# Heavy-chain substitutions in an antibody Fv against a DUF2247 protein

The starting design is an antibody Fv that rests its heavy chain against a largely helical surface of a DUF2247 family protein from Actinopolyspora. All structures and binding outcomes here are computed predictions, not measurements.

Target: MKEFQVLRSLGLASWAALRYGLEENWVSFEDVSTYAADVLAEEREDADDRAVRLAVYDFEGKEESLDLCSQLEKMKNENECPGKILKKWILAKLIAIDRNWGDPEEKASELDVNYAMLGYQEEMLLDHQERVNFHSSCNTYGTGHYNEVILSVDMASPLDEARRLINELSEELSVRRDC

Starting design: VH: QVQLVQSGAEVKKPGSSVKVSCKASGGFINIYDISWVRQAPGQGLEWMGWIDPLSGKTNYAQKFQGRVIITADESSNTAYMELNSLKSEDTAVYYCAKPSQIYVSSSSYDEVNAIDIWGQGTMVTVSS VL: DIVLTQTPLSLPVSLGDQASISCRSSQSLLLSKGVNSLHWYLQKPGQSPKLLIYKASNRFSGVPDRFSGSGSGTDFTLKISRVEAEDLGVYFCSQSLEGPKYTFGAGTKLELK

Predicted complex (target, then binder):
Amino acid sequence: MKEFQVLRSLGLASWAALRYGLEENWVSFEDVSTYAADVLAEEREDADDRAVRLAVYDFEGKEESLDLCSQLEKMKNENECPGKILKKWILAKLIAIDRNWGDPEEKASELDVNYAMLGYQEEMLLDHQERVNFHSSCNTYGTGHYNEVILSVDMASPLDEARRLINELSEELSVRRDC
Amino acid sequence: QVQLVQSGAEVKKPGSSVKVSCKASGGFINIYDISWVRQAPGQGLEWMGWIDPLSGKTNYAQKFQGRVIITADESSNTAYMELNSLKSEDTAVYYCAKPSQIYVSSSSYDEVNAIDIWGQGTMVTVSS
Amino acid sequence: DIVLTQTPLSLPVSLGDQASISCRSSQSLLLSKGVNSLHWYLQKPGQSPKLLIYKASNRFSGVPDRFSGSGSGTDFTLKISRVEAEDLGVYFCSQSLEGPKYTFGAGTKLELK
């Protein structure tokens, strides 16, 4: 199961999340086209031409698809803060790992890779205050220092920690809250 | 902590159908395996089936195969159990339940699926 | 299918008594590393079941330490060291050897003499 498909299945997909995923190469043009089609299926009369273009692959490359997604994000007045977008993607990546790999050693390996990458995303995306808020609202401690913390905690096998974080992020993201 | 809140009691005629709802709060219904278990008056517990809402995959007890449909709806954060061709023997309290993945040990990835969250139950009475 | 046989089906007690409930499985419930896929639930009148003991001997969060579980393989026991009024109800054992495909014992009603 692809990570953006997880977001769609949880009702967490948005133009903001899709734009961020496209910037980071976490989504394909098929993901973009599929989400655009979902949005158009829910609209009755005033289909946005930009969404139609994305749905039928009427764009040239990543730069143009990003521009269209960004315009749709603004037009829909999506005001998702960077921290919430990042938490959505963390949740999707953890669920995808938990479901896509049957072999526990492969799951642990994928978690190590994703935790390192997500630590970089946290540092590059969030300023100091946003990082404080990011960690204070749910226990995401370890996404920036996860290899050291996970290895040093007796209960904290990578899989146990991932499931704890899935549950905590799910509790937070299932409730409508502003950043 | 996730909670499971079920729809109200129903009285049905033989041959009809019932659809019981199970709404999650404090989490997404789609990340939990949802089982349905029933209890006839004065009797024990009987497992009916299970859904993985994220994939839509279901597994039904052989006794209920062909009569039970278990579904989940992301937009309402709700799982459903529909039981068709009702008989008087189907009079029971119907529970939705969330099994928990409980690891064997921190160094093993084996799981034990104890039920840690139960809905409050829905009484379905089938009478002519 | 795996059959769970509970004894006794009715257990009259006085408050403060010890109580012991047996669950016997038609096949071994033993998993790797010596862990058993056998769980105990209490259902109080008018309520849904509540998890008491998982993996044969582990108390679930918030369960008083007067409850203890023991046994392995096919024979399991739930003990209550000093019965209190809040402990009255029906006790069920359950197995989950094949994941969420459960079977349940018939129940043991713990009631006042």

The prefixes H: and L: denote the heavy and light chains, each numbered sequentially; unprefixed residues are the target's. In CDR-H1, H:Phe28 covers a hydrophobic patch formed by Leu10, Leu12 and Leu173. H:Asp52 in CDR-H2 forms a salt bridge with Arg99, and H:Glu111 in CDR-H3 forms another with Arg163.

## H:Ile28, H:Pro101 and H:Asp107

The first variant has isoleucine in place of H:Phe28 on the leucine patch, proline in place of H:Gln101, which grazes Arg163, and aspartate in place of H:Ser107, which lacks stable contacts. The predicted binding outlook is positive, and all three carry forward.

H:Ile28 keeps the patch and adds a backbone hydrogen bond to Ser170, while H:Pro101 adds one to Arg163. H:Tyr103 gains a bond to Lys107, though H:Glu74 loses Ser9 and Gly11. The new bonds may explain the gain, but no substitution is isolated.

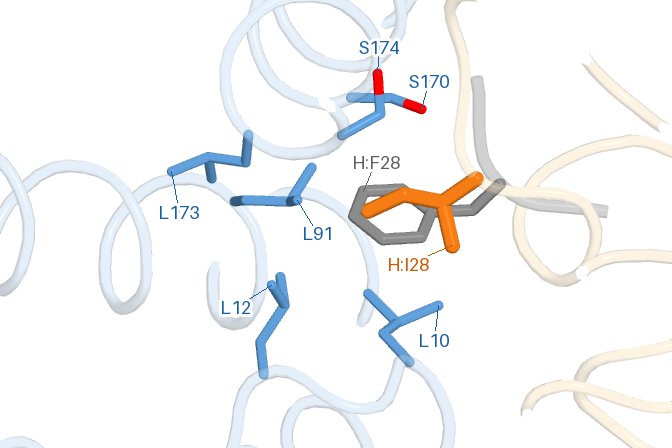
Isoleucine (orange) in place of H:Phe28 (gray), with target residues including Leu10, Leu12 and Leu173 in blue. Dashes in these pictures mark polar contacts in a single prediction; the discussion ignores those that don't recur across predictions.

## H:Met28, H:His104 and H:Lys109

Methionine goes in place of H:Ile28 on the patch, histidine in place of the unengaged H:Val104, and lysine in place of H:Tyr109, which lies against Gly102, Asp103 and Pro104. The modelled hold on the target is weaker than in the best design so far.

H:Met28 loses Leu10, H:Lys109 only brushes Gly102, and H:Tyr103 loses two hydrogen bonds. Poorer packing at both sites is a likely cause.

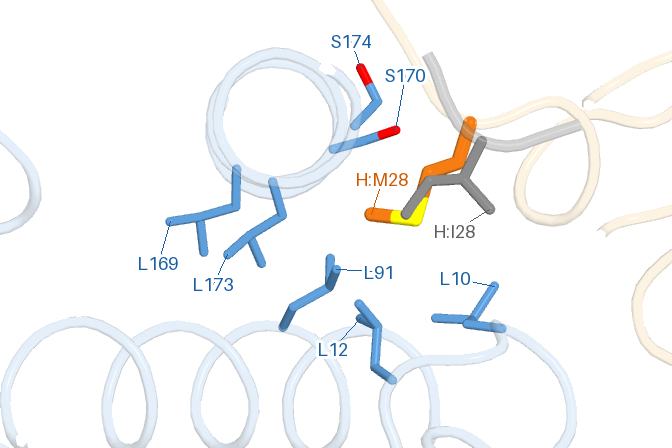
Methionine in place of H:Ile28, with Leu10, Leu12 and Leu173.

## H:Ile52, H:Asp106 and H:Lys109

This variant has isoleucine in place of H:Asp52, the partner of Arg99, aspartate in place of the peripheral H:Ser106, and lysine in place of H:Tyr109 on the Pro104 loop. Predicted binding is far weaker than that of the best design so far.

No reliable pose emerges. Removing the charge opposite Arg99 plausibly contributes.

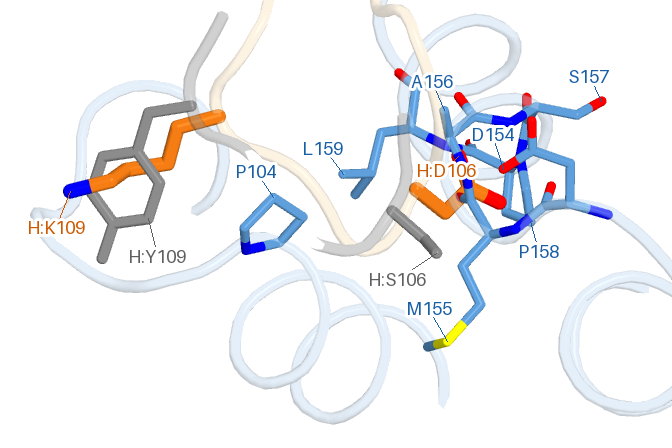
Lysine in place of H:Tyr109 and aspartate in place of H:Ser106, overlaid on the earlier pose near Pro104 and Ala156.

## H:Val31, H:Ile99 and H:Gln102

Valine goes in place of H:Ile31, which contacts Leu10, Ile95, Ile166 and Ser170, with isoleucine in place of the unengaged H:Pro99 and glutamine in place of H:Ile102, which grazes Asp160 and Arg163. The variant is predicted to outbind the best design so far and replaces it.

The smaller H:Val31 keeps Leu10 and Ser170 and makes a backbone hydrogen bond to Arg99, which also gains a salt bridge from H:Asp33. CDR-H1 may sit better, although the CDR-H3 substitutions could contribute.

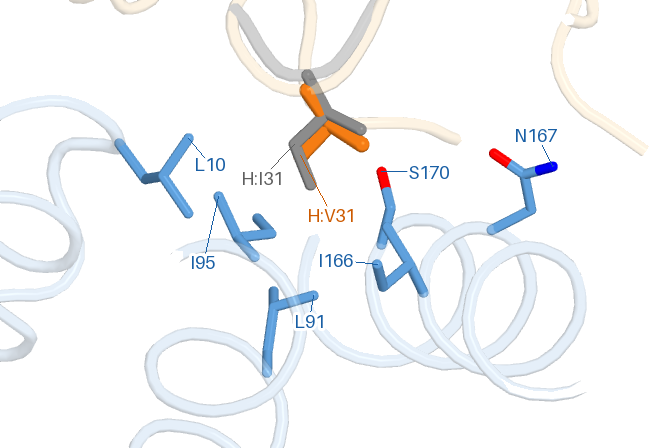
Valine in place of H:Ile31, with Leu10, Ile166 and Ser170.

## H:Val26 and H:Phe54

Valine stands in place of H:Gly26, which skims Glu171 and Ser174, and phenylalanine in place of H:Leu54, which nestles against Met1, Leu10 and Arg99. Per the model, the pair probably lowers affinity sharply.

The binder cannot be placed with confidence. The ring may fit poorly, or valine may restrict a backbone that needs glycine's freedom.

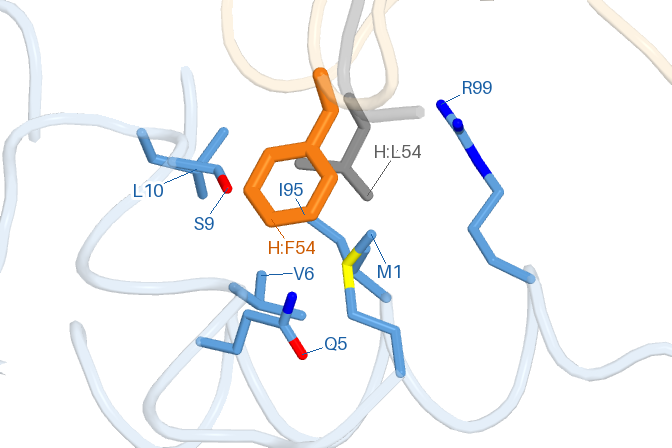
Phenylalanine in place of H:Leu54, overlaid on the earlier pose near Met1, Leu10 and Arg99.

## H:Lys28, H:Glu52 and H:Asn98

Lysine goes in place of H:Ile28 on the patch, glutamate in place of H:Asp52 opposite Arg99, and asparagine in place of H:Lys98, which grazes Asn167. The prediction flags a possible large affinity loss.

The pose is uncertain. A charge among leucines is usually costly, and glutamate's extra length may misalign the salt bridge.

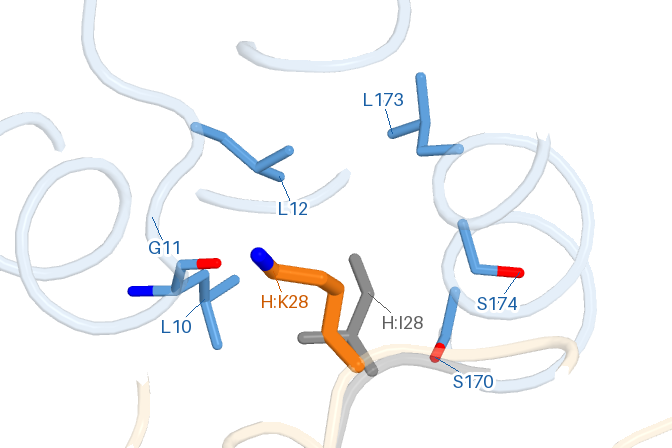
Lysine in place of H:Ile28, overlaid on the earlier pose near Leu10, Leu12 and Leu173.

## H:Asp30, H:Tyr101 and H:Asn102

This variant has aspartate in place of H:Asn30, which hydrogen-bonds to the Ser9 backbone, tyrosine in place of H:Pro101, which engages Arg163, and asparagine in place of the peripheral H:Gln102. The computed binding outlook is negative.

Both the Ser9 bond and the proline's grip on Arg163 dwindle to glancing contact, which probably explains the decline. Unlike asparagine, a charged aspartate side chain cannot donate a hydrogen bond.

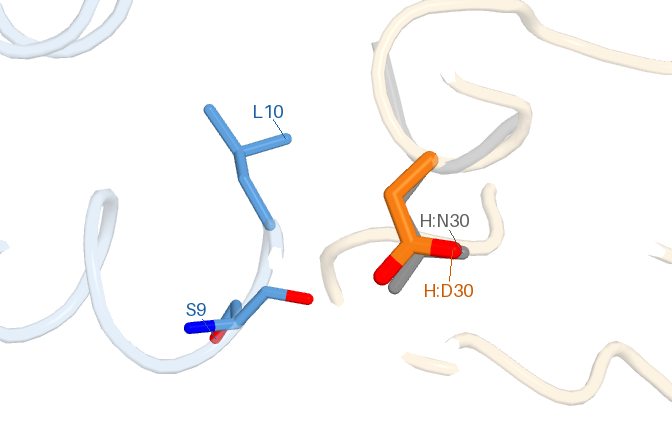
Aspartate in place of H:Asn30, with Ser9 and Leu10.

## H:Asn27 and H:Glu52

Asparagine stands in place of H:Gly27, whose backbone bonds to Ser174, and glutamate in place of H:Asp52 at Arg99. The predicted hold is much weaker.

There is no dependable pose. Both variants containing H:Glu52 fare this way, suggesting that charge alone is insufficient, though neither isolates it.

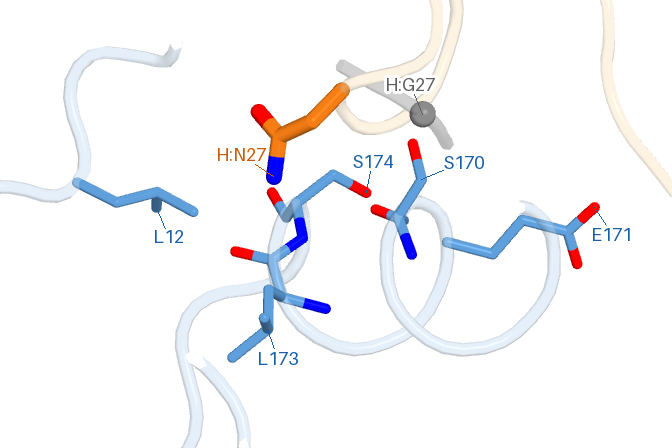
Asparagine in place of H:Gly27, overlaid on the earlier pose near Glu171 and Ser174.

## H:Ala31, H:Thr32 and H:Gly54

Alanine goes in place of H:Val31 and glycine in place of H:Leu54, both of which contact Leu10, with threonine in place of H:Tyr32, which hydrogen-bonds to Ser170. Modelled binding falls far below that of the best design so far.

The complex has no convincing arrangement. Shortening three contacting side chains probably removes too much of the interface.

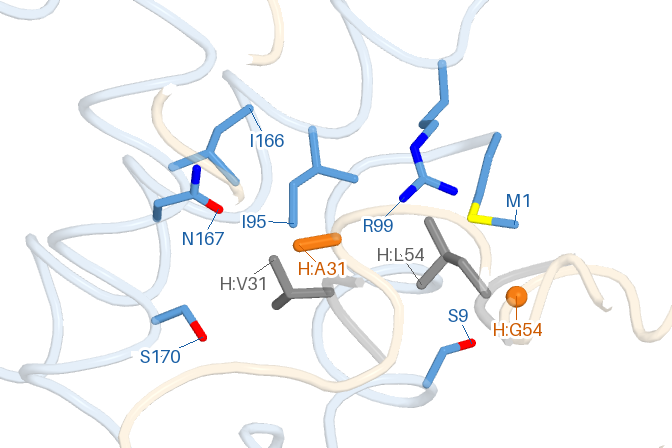
Alanine in place of H:Val31 and glycine in place of H:Leu54, overlaid on the earlier pose near Arg99 and Ser170.

## H:Ile31 and H:Tyr102

Isoleucine returns in place of H:Val31, beside Leu10 and Ser170, with tyrosine in place of H:Gln102, which skims Asp160 and Arg163. The variant is expected to underperform the best design so far.

H:Ile31 regains Ile166, but H:Tyr102 finds no lasting partner. The links from H:Gln1 to Glu171, H:Tyr32 to Ser170 and H:Asp33 to Arg99 disappear, suggesting that added bulk shifts the binder.

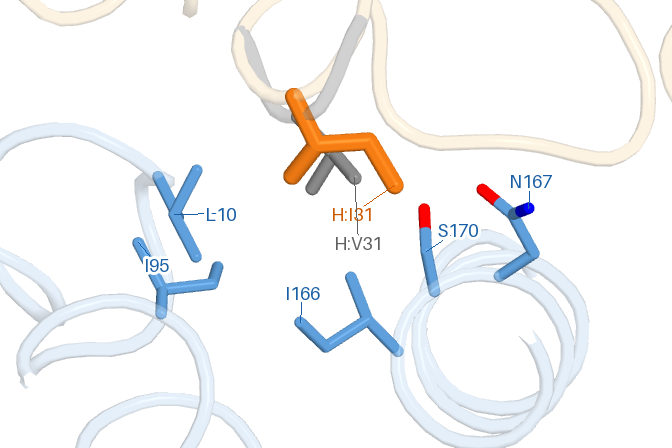
Isoleucine in place of H:Val31, with Leu10, Ile166 and Ser170.

## H:Glu54, H:Pro98 and H:Gly108

Glutamate goes in place of H:Leu54, against Met1, Leu10 and Arg99, with proline in place of H:Lys98 and glycine in place of H:Ser108, both marginal contacts. Per the model, affinity probably drops steeply.

No trustworthy pose results. Glutamate may suit leucine's nonpolar neighbours poorly despite the nearby arginine, and proline could distort the base of CDR-H3.

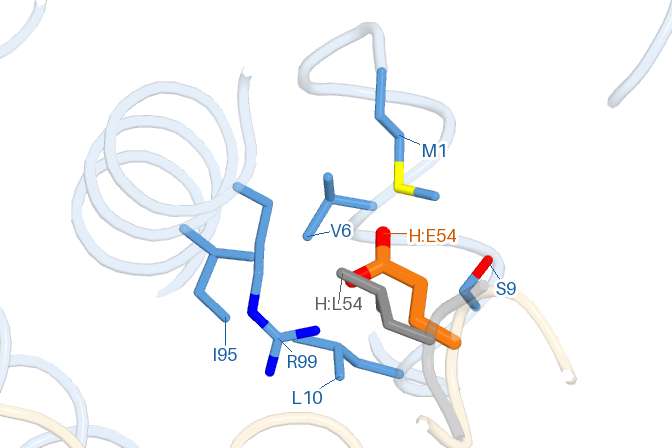
Glutamate in place of H:Leu54, overlaid on the earlier pose near Met1, Leu10 and Arg99.

## H:Asn33, H:Thr105 and H:Asn106

Asparagine stands in place of H:Asp33, a partner of Arg99, with threonine in place of H:Ser105 and asparagine in place of H:Ser106, both of which graze Ala156. The prediction suggests essentially unchanged affinity, and the variant is not kept.

The salt bridge goes, while H:Asn106 hydrogen-bonds to the side chain and backbone of Ser157. These changes may cancel, or both may matter little.

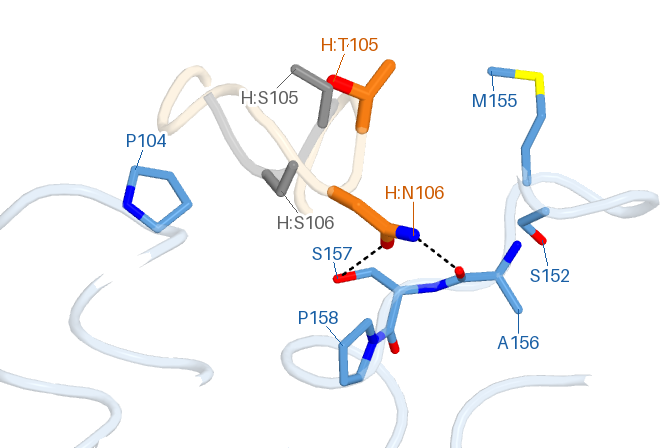
Asparagine in place of H:Ser106 and threonine in place of H:Ser105, with Ala156 and Ser157.

## H:Pro106 and H:Ala108

Proline goes in place of H:Ser106 and alanine in place of H:Ser108, both in light contact with Pro104. The predicted outlook is neutral, so the best design so far stands.

Both new residues remain peripheral. The H:Asp33 salt bridge is again lost without evident cost, suggesting that it is dispensable.

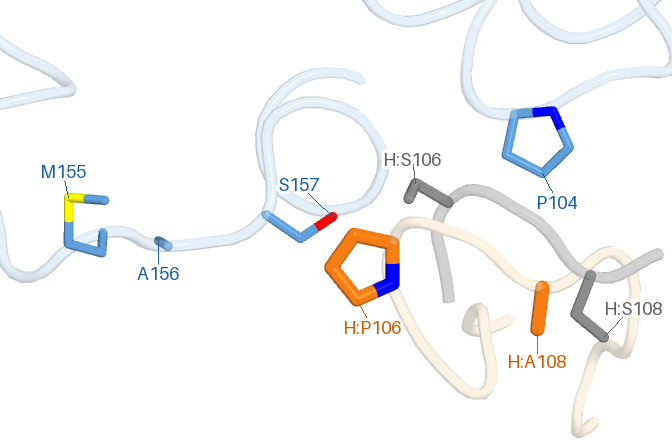
Proline in place of H:Ser106 and alanine in place of H:Ser108, with Pro104 and Ala156.

## H:Trp54 and H:Tyr108

This variant has tryptophan in place of H:Leu54, against Met1, Leu10 and Arg99, and tyrosine in place of H:Ser108, near Pro104. Its computed hold is far weaker.

H:Trp54 additionally reaches Val6, Ser9 and Ile95, but H:Ile28 loses Leu173 and H:Tyr108 makes no stable contact. The large ring may displace CDR-H1, though the contacts hardly explain so large a loss.

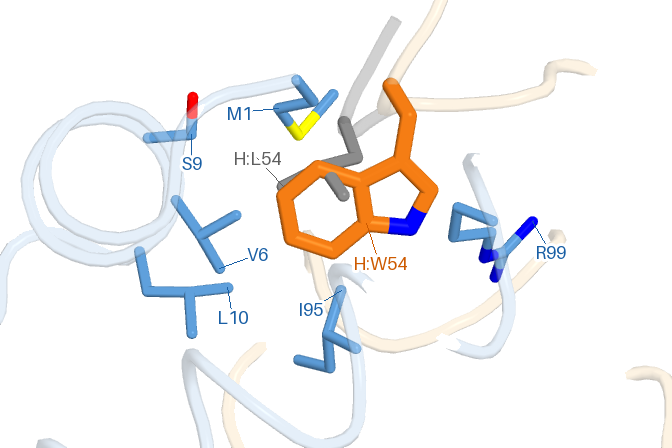
Tryptophan in place of H:Leu54, with Met1, Val6, Leu10 and Arg99.

## H:Ile30, H:Ser52 and H:Ile101

Isoleucine goes in place of H:Asn30, serine in place of H:Asp52, and isoleucine in place of H:Pro101, the respective partners of Ser9, Arg99 and Arg163. Predicted binding is much weaker than that of the best design so far.

H:Ile101 preserves the Arg163 contacts, but H:Ile30 trades its hydrogen bond for packing and H:Ser52 scarcely reaches Arg99. H:Ile28 loses Leu10, and two bonds to Ser170 vanish. The missing polar anchors are the likely cause.

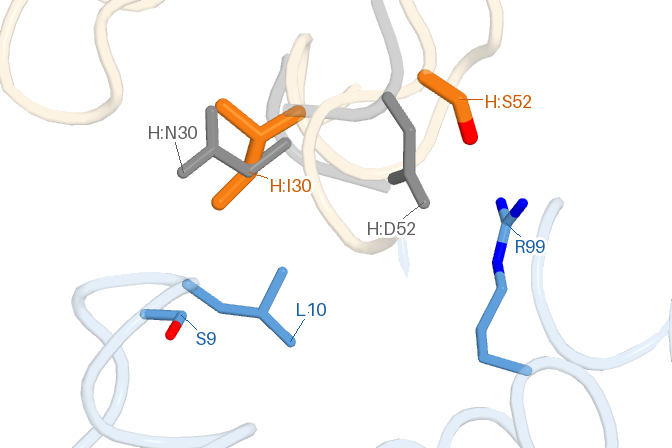
Isoleucine in place of H:Asn30 and serine in place of H:Asp52, with Ser9, Leu10 and Arg99.

## H:Phe28, H:Ile31 and H:Asp102

Phenylalanine returns in place of H:Ile28 and isoleucine in place of H:Val31, both touching Leu10, with aspartate in place of H:Gln102, near Asp160. In the model, the variant appears to trail the best design so far by a wide margin.

H:Asp102 brings a like charge close to Asp160, and hydrogen bonds to Ser170, Arg99 and Lys107 are lost. Repulsion and a bulkier CDR-H1 may both contribute.

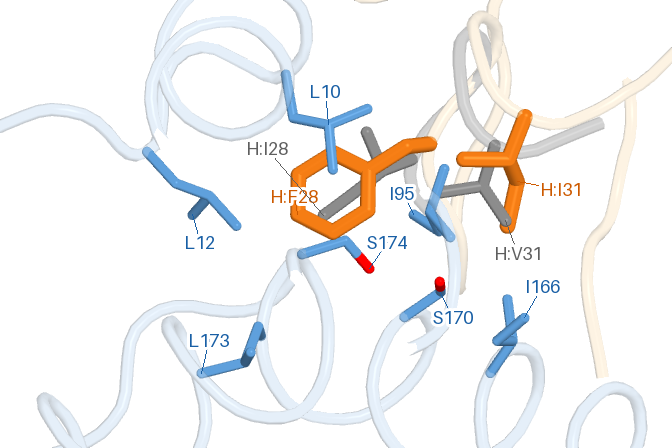
Phenylalanine in place of H:Ile28 and isoleucine in place of H:Val31, with Leu10, Leu12 and Ser170.

## H:Asp55 and H:Leu109

Aspartate stands in place of the unengaged H:Ser55, and leucine in place of H:Tyr109, which rests on Asp103 and Pro104. Per the model, the pair probably boosts affinity, and both are kept.

H:Asp55 forms a salt bridge with Arg99 as H:Asp33 gives one up. H:Leu109 fits against Gly102, Pro104 and Lys107, while H:Tyr103 gains a bond to Asp98 and packing with Asp160. Either substitution could supply the gain.

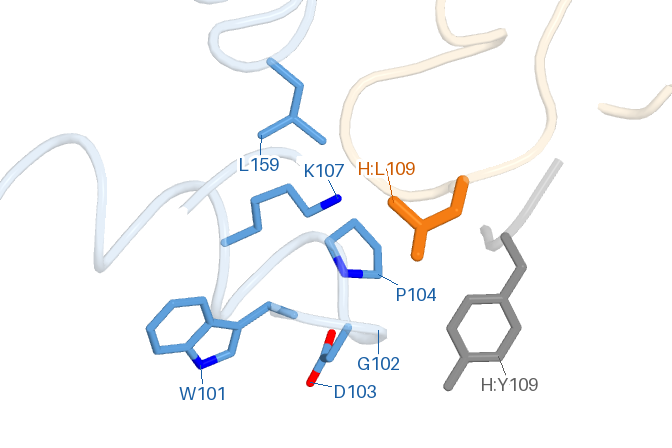
Leucine in place of H:Tyr109, with Gly102, Pro104 and Lys107.

## The final design and the target's preferences

The last variant is the best overall, with a confidently modelled interface and far better predicted binding than the start. It carries H:Ile28, H:Val31, H:Asp55, H:Ile99, H:Pro101, H:Gln102, H:Asp107 and H:Leu109.

Final design: VH: QVQLVQSGAEVKKPGSSVKVSCKASGGIINVYDISWVRQAPGQGLEWMGWIDPLDGKTNYAQKFQGRVIITADESSNTAYMELNSLKSEDTAVYYCAKISPQYVSSDSLDEVNAIDIWGQGTMVTVSS VL: DIVLTQTPLSLPVSLGDQASISCRSSQSLLLSKGVNSLHWYLQKPGQSPKLLIYKASNRFSGVPDRFSGSGSGTDFTLKISRVEAEDLGVYFCSQSLEGPKYTFGAGTKLELK

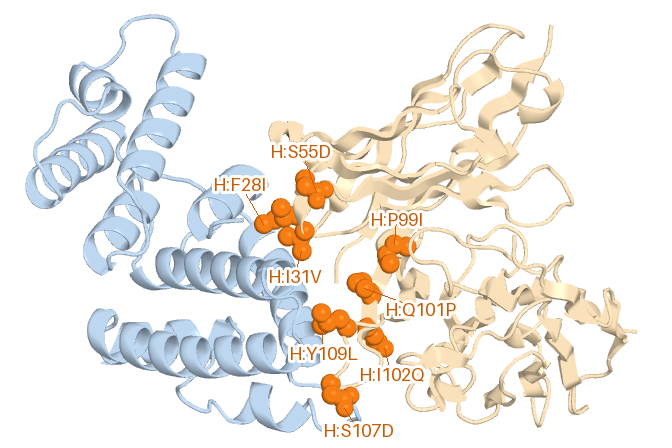
The final complex, with the target pale blue, the binder pale orange and substituted side chains as orange spheres.

Because the substitutions come in groups, individual preferences are inferences. The predictions favor compact aliphatic side chains for packing: H:Ile28 on the leucine patch, H:Val31 and H:Leu54 around Leu10, and H:Leu109 against Pro104. They favor acids opposite the arginines, with H:Asp52 and H:Asp55 at Arg99 and H:Glu111 at Arg163. Hydrogen bonds from H:Gly27, H:Asn30, H:Tyr32 and H:Tyr103, and H:Pro101 resting on Arg163, support these anchors.

The predictions disfavor replacing H:Asp52, even with glutamate, and exchanging H:Leu54 for an aromatic residue, glycine or glutamate. They also disfavor lysine at H:28 or H:109 and an acid at H:102, beside Asp160. Positions H:105, H:106 and H:108 appear to tolerate small, uncharged replacements.